Designing a nanobody against XerC

The starting design is a nanobody modelled against a helix-and-loop surface of the tyrosine recombinase XerC from Candidatus Accumulibacter. All structures and outcomes here are computer predictions, with nothing measured in a lab.

Target sequence: MKKCALLAGVRTPHNRAYLSTVHACGLRLQEALYLEVSDIDSDRMMIHVHRGKGAKDRFVPLPRATLETLRQHWRSHRHPQRLFPAYGRDSRSAASATTPMAISRVQGALRSAKSPAGIPKRAVSVHTLRHSYATPLLEAGVNLRVIQQNLGHTRLETTLVYTVCGND

Starting nanobody: EVQLVESGGGLVQAGGSLRLSCAASGFTLKDVVMYWYRQAPGKEREWVAAIADTIFTDYADSVKGRFTISRDNSKNTVYLQMNSLKPEDTAVYYCNVLRALPGGPMEEYWGQGTQVTVSS

Numbering runs sequentially along each chain, not by an antibody scheme. In the binder's CDR2 loop, F56 lies against target I40, L67, L70, R71 and W74, while A50 and A52 also touch W74. Binder D53 hydrogen-bonds to target S42, the backbones of I55 and T57 do so to target R71 and R75, and D58 forms a salt bridge with target R78. CDR1 and CDR3 meet the target's R78–Q81 loop.

Suppose Y35H, D53N and F56N were present. Would the nanobody be predicted to bind more poorly? Yes, far more poorly, with no reliable placement on the target. Binder Y35 had hydrogen-bonded to the backbone of target R78, and D53 to S42. Replacing F56 with a small polar asparagine in a largely hydrophobic pocket is a plausible cause, though the mutations cannot be separated.

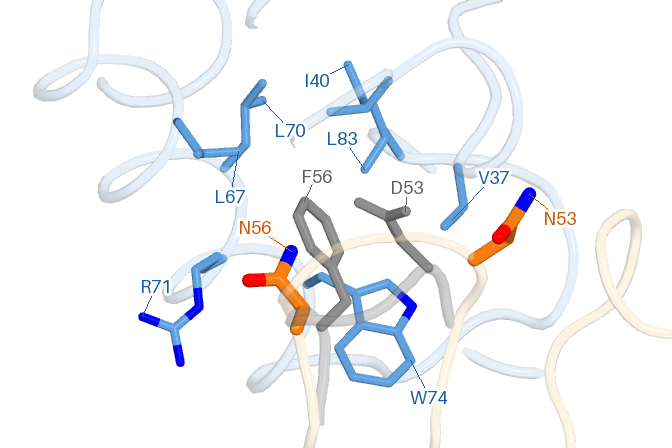
F56N and D53N are laid onto the earlier pose, with target I40, L67, L70 and W74; old side chains are gray, new ones orange and target residues blue. Only one of the repeated predictions is pictured each time, with dashes for its possible hydrogen bonds; only those that persist from model to model count as bonds in the text.

Will the target be bound less tightly in the model after Y35F and I51W? Yes, much less tightly, and the pose becomes uncertain. Phenylalanine lacks the hydroxyl that binder Y35 offers the target's R78 backbone. Binder I51 only grazes target W74, but a bulky tryptophan there could distort CDR2.

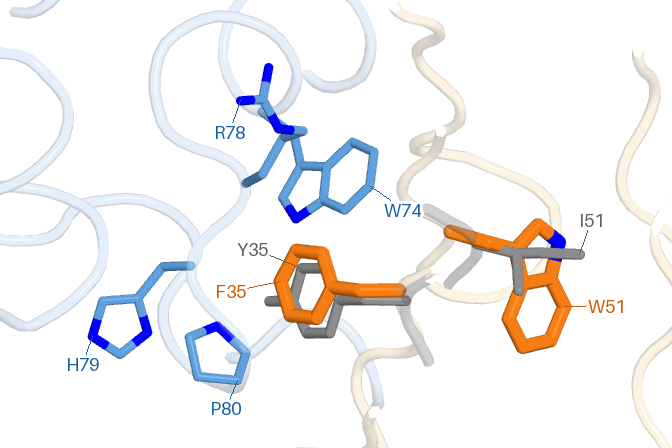
Y35F and I51W are laid onto the earlier pose, with target W74, R78 and P80.

Is the predicted effect of I55V and M106L on affinity positive, negative or null? Positive, and this variant becomes the best design so far. The shorter binder V55 lets go of target S42 but still rests on L67 and R71, keeping its backbone hydrogen bond to R71. In CDR3, L106 covers target P80 as methionine did. Both stay hydrophobic, and their contacts do not explain the gain.

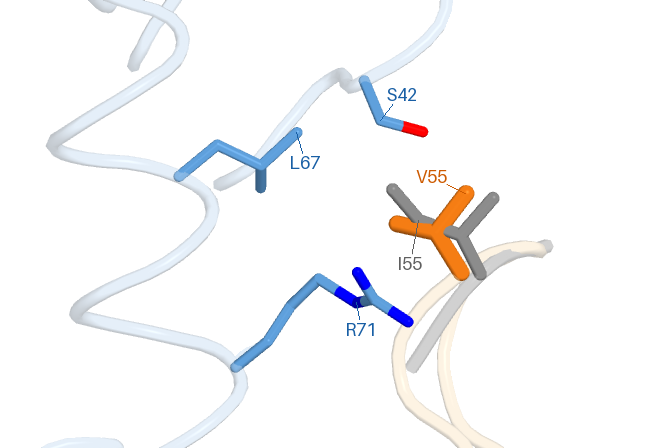
I55V is shown with target S42, L67 and R71.

True or false: with D58Y and A100T, the nanobody is predicted to bind less well than the best design so far? True, far less well, and no dependable complex emerges. Binder D58 lies against target R75 and pairs with R78, a charge match that neutral tyrosine cannot supply. That loss seems the likelier cause, since binder A100 only brushes target Q81.

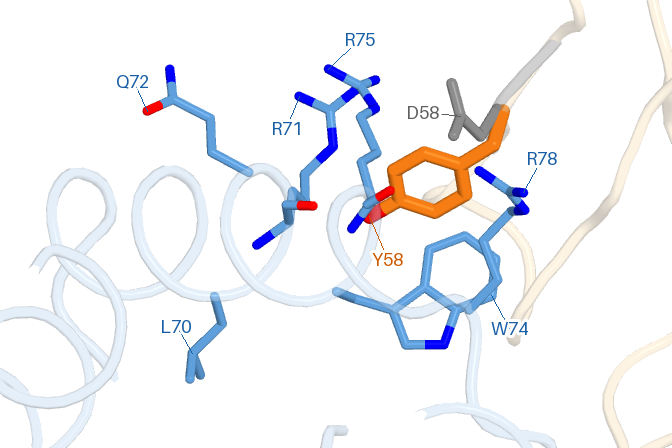
D58Y is laid onto the earlier pose, with target W74, R75 and R78.

Do Y35N, V55P and F56P leave predicted binding intact? No, they impair it severely, leaving the docking unresolved. Proline has no backbone NH and restricts loop shape, so consecutive prolines may disturb the hydrogen bond from binder V55 to target R71. The F56 ring, which in the best design so far also reaches target L83, is gone too, as is the tyrosine that bonded to the R78 backbone.

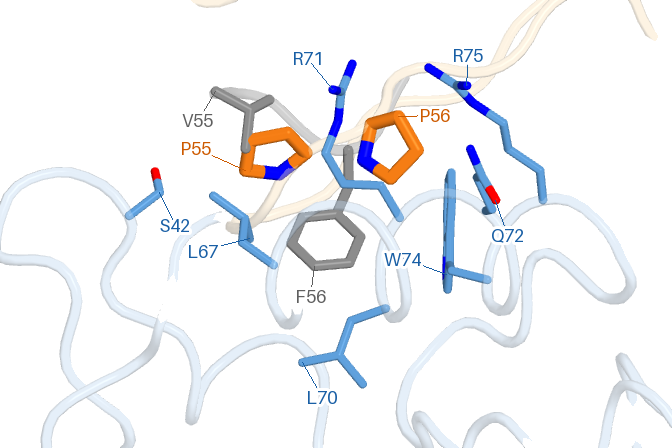
F56P and V55P are laid onto the earlier pose, with target L67, L70, R71 and W74.

What impact do D58Q and L98E have on computed binding strength? It decreases sharply, and the nanobody finds no convincing position. Glutamine at binder 58 can hydrogen-bond but cannot form the salt bridge with target R78. Glutamate at binder 98 puts a charge where leucine covered the nonpolar ring of target P80. Either could be costly.

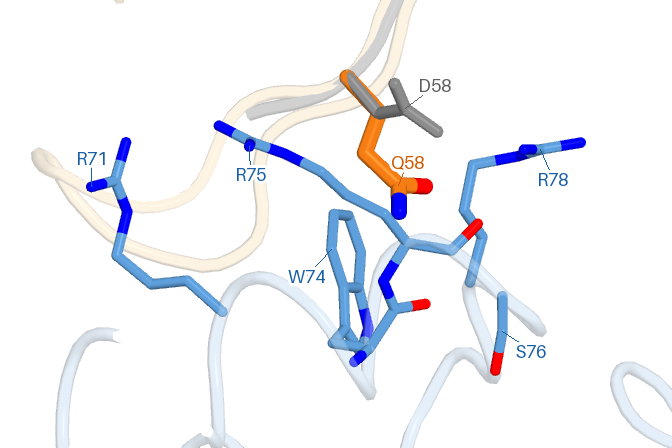
D58Q is laid onto the earlier pose, with target R75 and R78.

Suppose A52S and L106F were present. Would predicted binding be poorer? Yes, much poorer. Binder F106 spreads from target P80 onto H79 and S96, while the more polar S52 hardly touches target V37, where alanine sat snugly. Binder D31 and V55 gain contact with target S38 and S42 respectively, but A50 leaves W74, V55 stops packing against R71, and the D53 hydrogen bond to S42 disappears. The interface seems to shift, and a wider footprint at one position does not compensate.

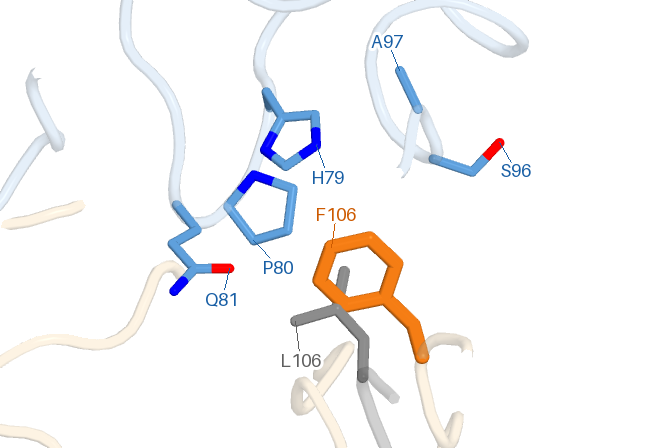
L106F is shown with target H79, P80 and S96.

Will the target be held less tightly in the model after V33Y, V55I and F56W? Yes, far less tightly, with no trustworthy pose. Binder V55I restores the starting residue beside target L67 and R71, so suspicion falls mainly on the larger rings. Tyrosine may crowd target W74 and P80, which binder V33 touches, and tryptophan may overfill the F56 pocket.

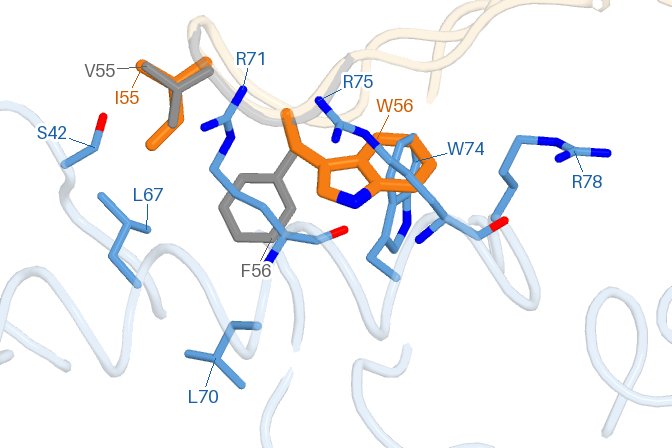
F56W and V55I are laid onto the earlier pose, with target L67, L70, R71 and W74.

Is the expected effect of V33I and F56H on affinity positive, negative or null? Strongly negative, and the binder's placement is unclear. Isoleucine adds just one carbon at binder 33, beside target W74 and P80. Histidine keeps a ring at binder 56, but a smaller, more polar one that probably suits target I40, L67, L70 and L83 poorly.

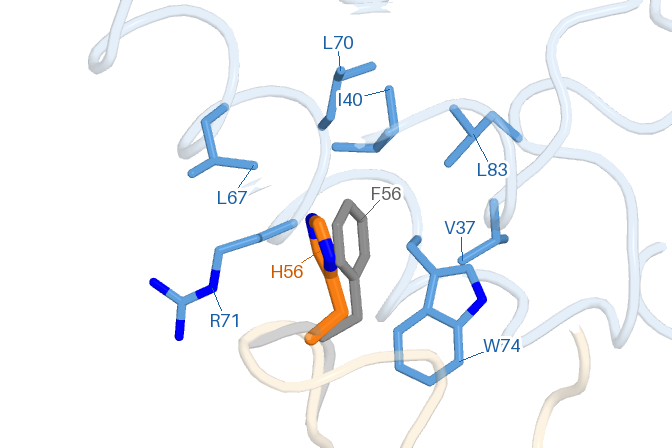
F56H is laid onto the earlier pose, with target I40, L70, W74 and L83.

True or false: with V33I and D58L, predicted binding falls below that of the best design so far? True, by a wide margin, and the model settles on no clear complex. Leucine at binder 58 offers no charge to target R75 and R78. That makes it a natural suspect, although the extra bulk of binder I33 near target W74 and P80 is not cleared by this variant.

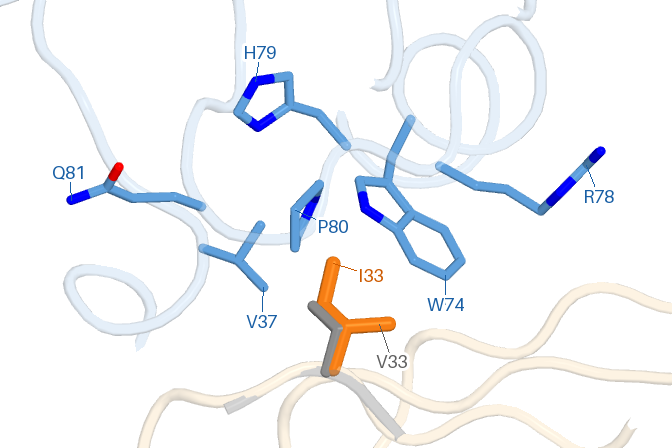
V33I is laid onto the earlier pose, with target W74, R78 and P80.

Do V33I, Y35K and I51V leave predicted binding intact? Yes, and they improve it, giving a new best design so far. Binder I33 keeps target W74 and P80 and extends to R78 and H79. Neither K35 nor V51 touches the target consistently, so the Y35 hydrogen bond is dispensable here. Binder K30 gains a salt bridge with target E36, and D31 hydrogen-bonds to Q81, despite sitting near the like charge of E36. Meanwhile, binder A50, D53 and V55 lose their respective contacts with W74, S42 and L67.

Closer CDR1 engagement may explain the gain, though no single mutation can take credit. The result also suggests that F56H and D58L caused the earlier losses alongside V33I.

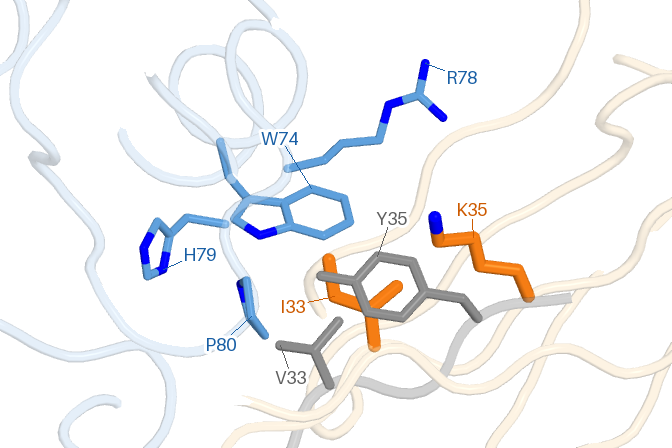
V33I and Y35K are shown with target W74, R78, H79 and P80.

What impact do V32K and A52M have on modelled binding strength? It drops steeply, and no credible pose remains. Binder A52 now sits against target W74, where methionine may not fit. Binder V32 only skims target P80, but a long, charged lysine could unsettle CDR1.

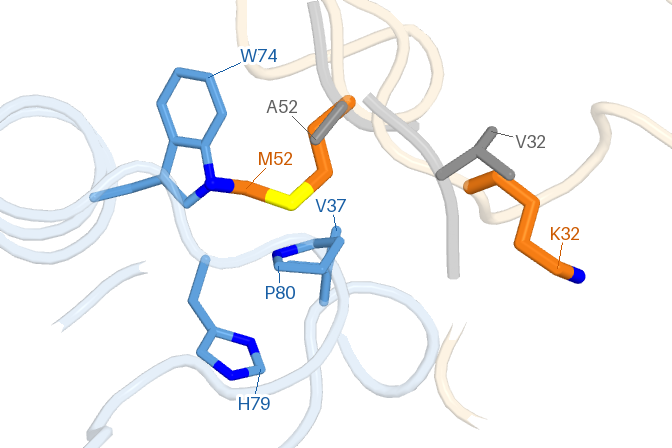
A52M and V32K are shown with target V37, W74 and P80.

Suppose V32A, I33V and F56L were present. Would the nanobody be a poorer binder in the prediction? Yes, a far poorer one. Binder L56 keeps target V37, I40, R71 and W74 but misses L70 and L83, suggesting that leucine underfills the pocket. Binder V33 retreats from target R78 and H79, while A32, like valine, just skims P80. Hydrogen bonds from binder D31 to target Q81 and from T57 to R71 also vanish, and binder A100 moves from P80 to Q81.

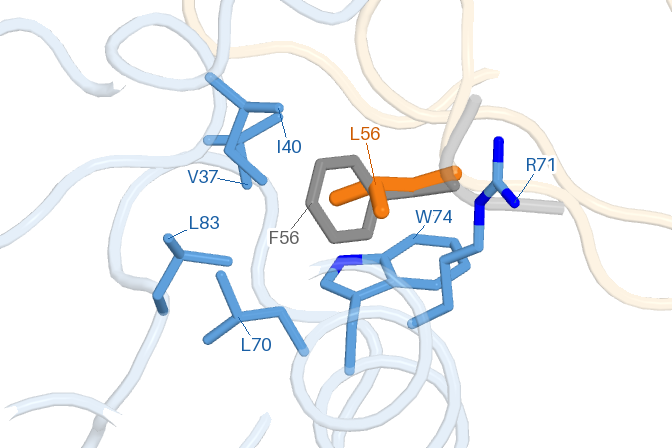
F56L is shown with target V37, I40, L70, W74 and L83.

Will the target be bound less tightly in the model after V32L and V55D? Yes, much less tightly, with the docking left in doubt. Binder V55 rests on target S42 and bonds to R71 through its backbone. Aspartate might seem a good partner for that arginine, but partly burying a charge may cost more than it returns. The larger leucine at binder 32, on the fringe of target P80, could also contribute.

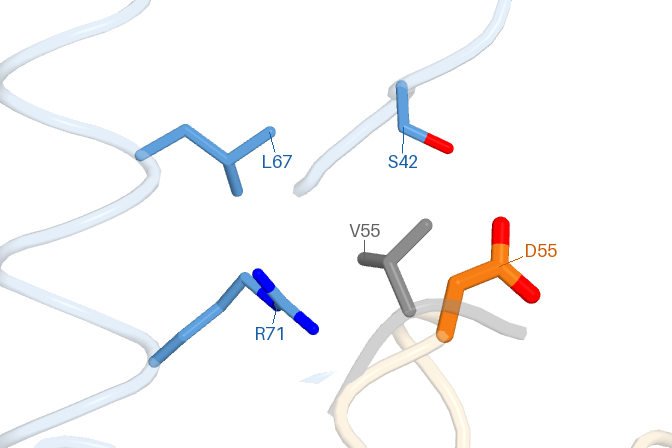
V55D is laid onto the earlier pose, with target S42, L67 and R71.

Is the predicted effect of V32A and L106M on affinity positive, negative or null? Essentially null, so the best design so far stays. Binder A32 remains marginal to target P80. Binder M106 keeps target P80 and S96 and adds H79, while A100 loses P80. Both swaps seem tolerated, which points to F56L or I33V as the earlier problem when they accompanied V32A.

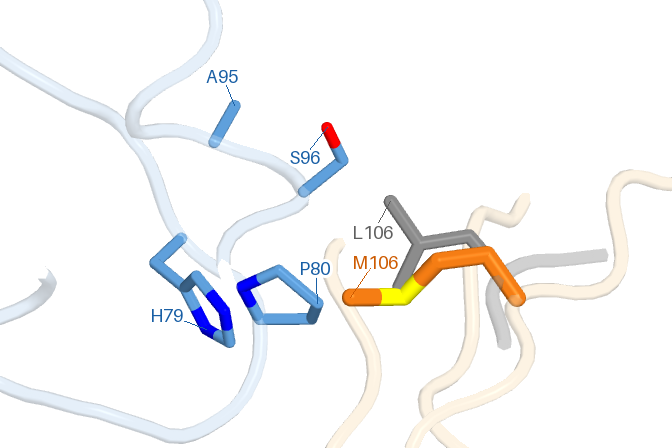
L106M is shown with target H79, P80 and S96.

The best design overall carries V33I, Y35K, I51V, I55V and M106L. It is predicted to bind far better than the start, with a confidently modelled interface.

Final nanobody: EVQLVESGGGLVQAGGSLRLSCAASGFTLKDVIMKWYRQAPGKEREWVAAVADTVFTDYADSVKGRFTISRDNSKNTVYLQMNSLKPEDTAVYYCNVLRALPGGPLEEYWGQGTQVTVSS

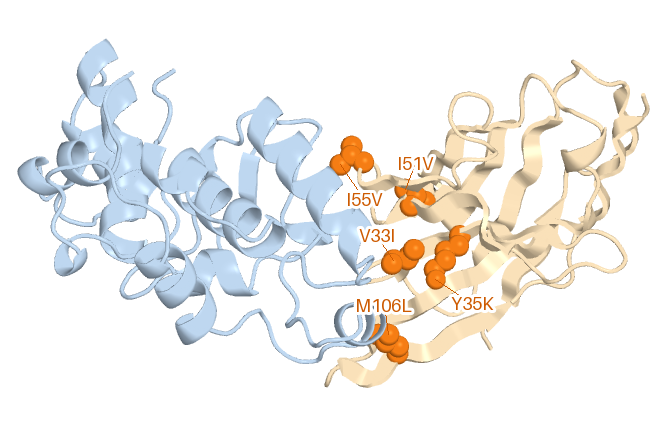
The final complex shows the target in pale blue, the binder in pale orange and side chains that differ from the start as orange spheres.

For this target, the predictions favor phenylalanine at binder 56, filling the pocket of target V37, I40, L70, R71, W74 and L83, and aspartate at binder 58, facing target R75 and R78. Every variant replacing either fares far worse, though always with other mutations present. Between them, binder T57 hydrogen-bonds to target R71 and R75. Small nonpolar residues appear to suit binder 52 and 55, with alanine against target W74 and valine preserving the backbone bond to R71.

Along the target's W74–P80 stretch, the predictions favor moderate hydrophobic side chains: isoleucine at binder 33 and leucine or methionine at 106. At the rim, binder K30 and D31 supply polar partners for target E36 and Q81, while position 35 need not touch the target. The modelled losses argue against removing the charge at binder 58, putting proline or a charge at 55, making 56 polar or changing its size, and adding bulk at 52 or large rings at 33, 51 and 106.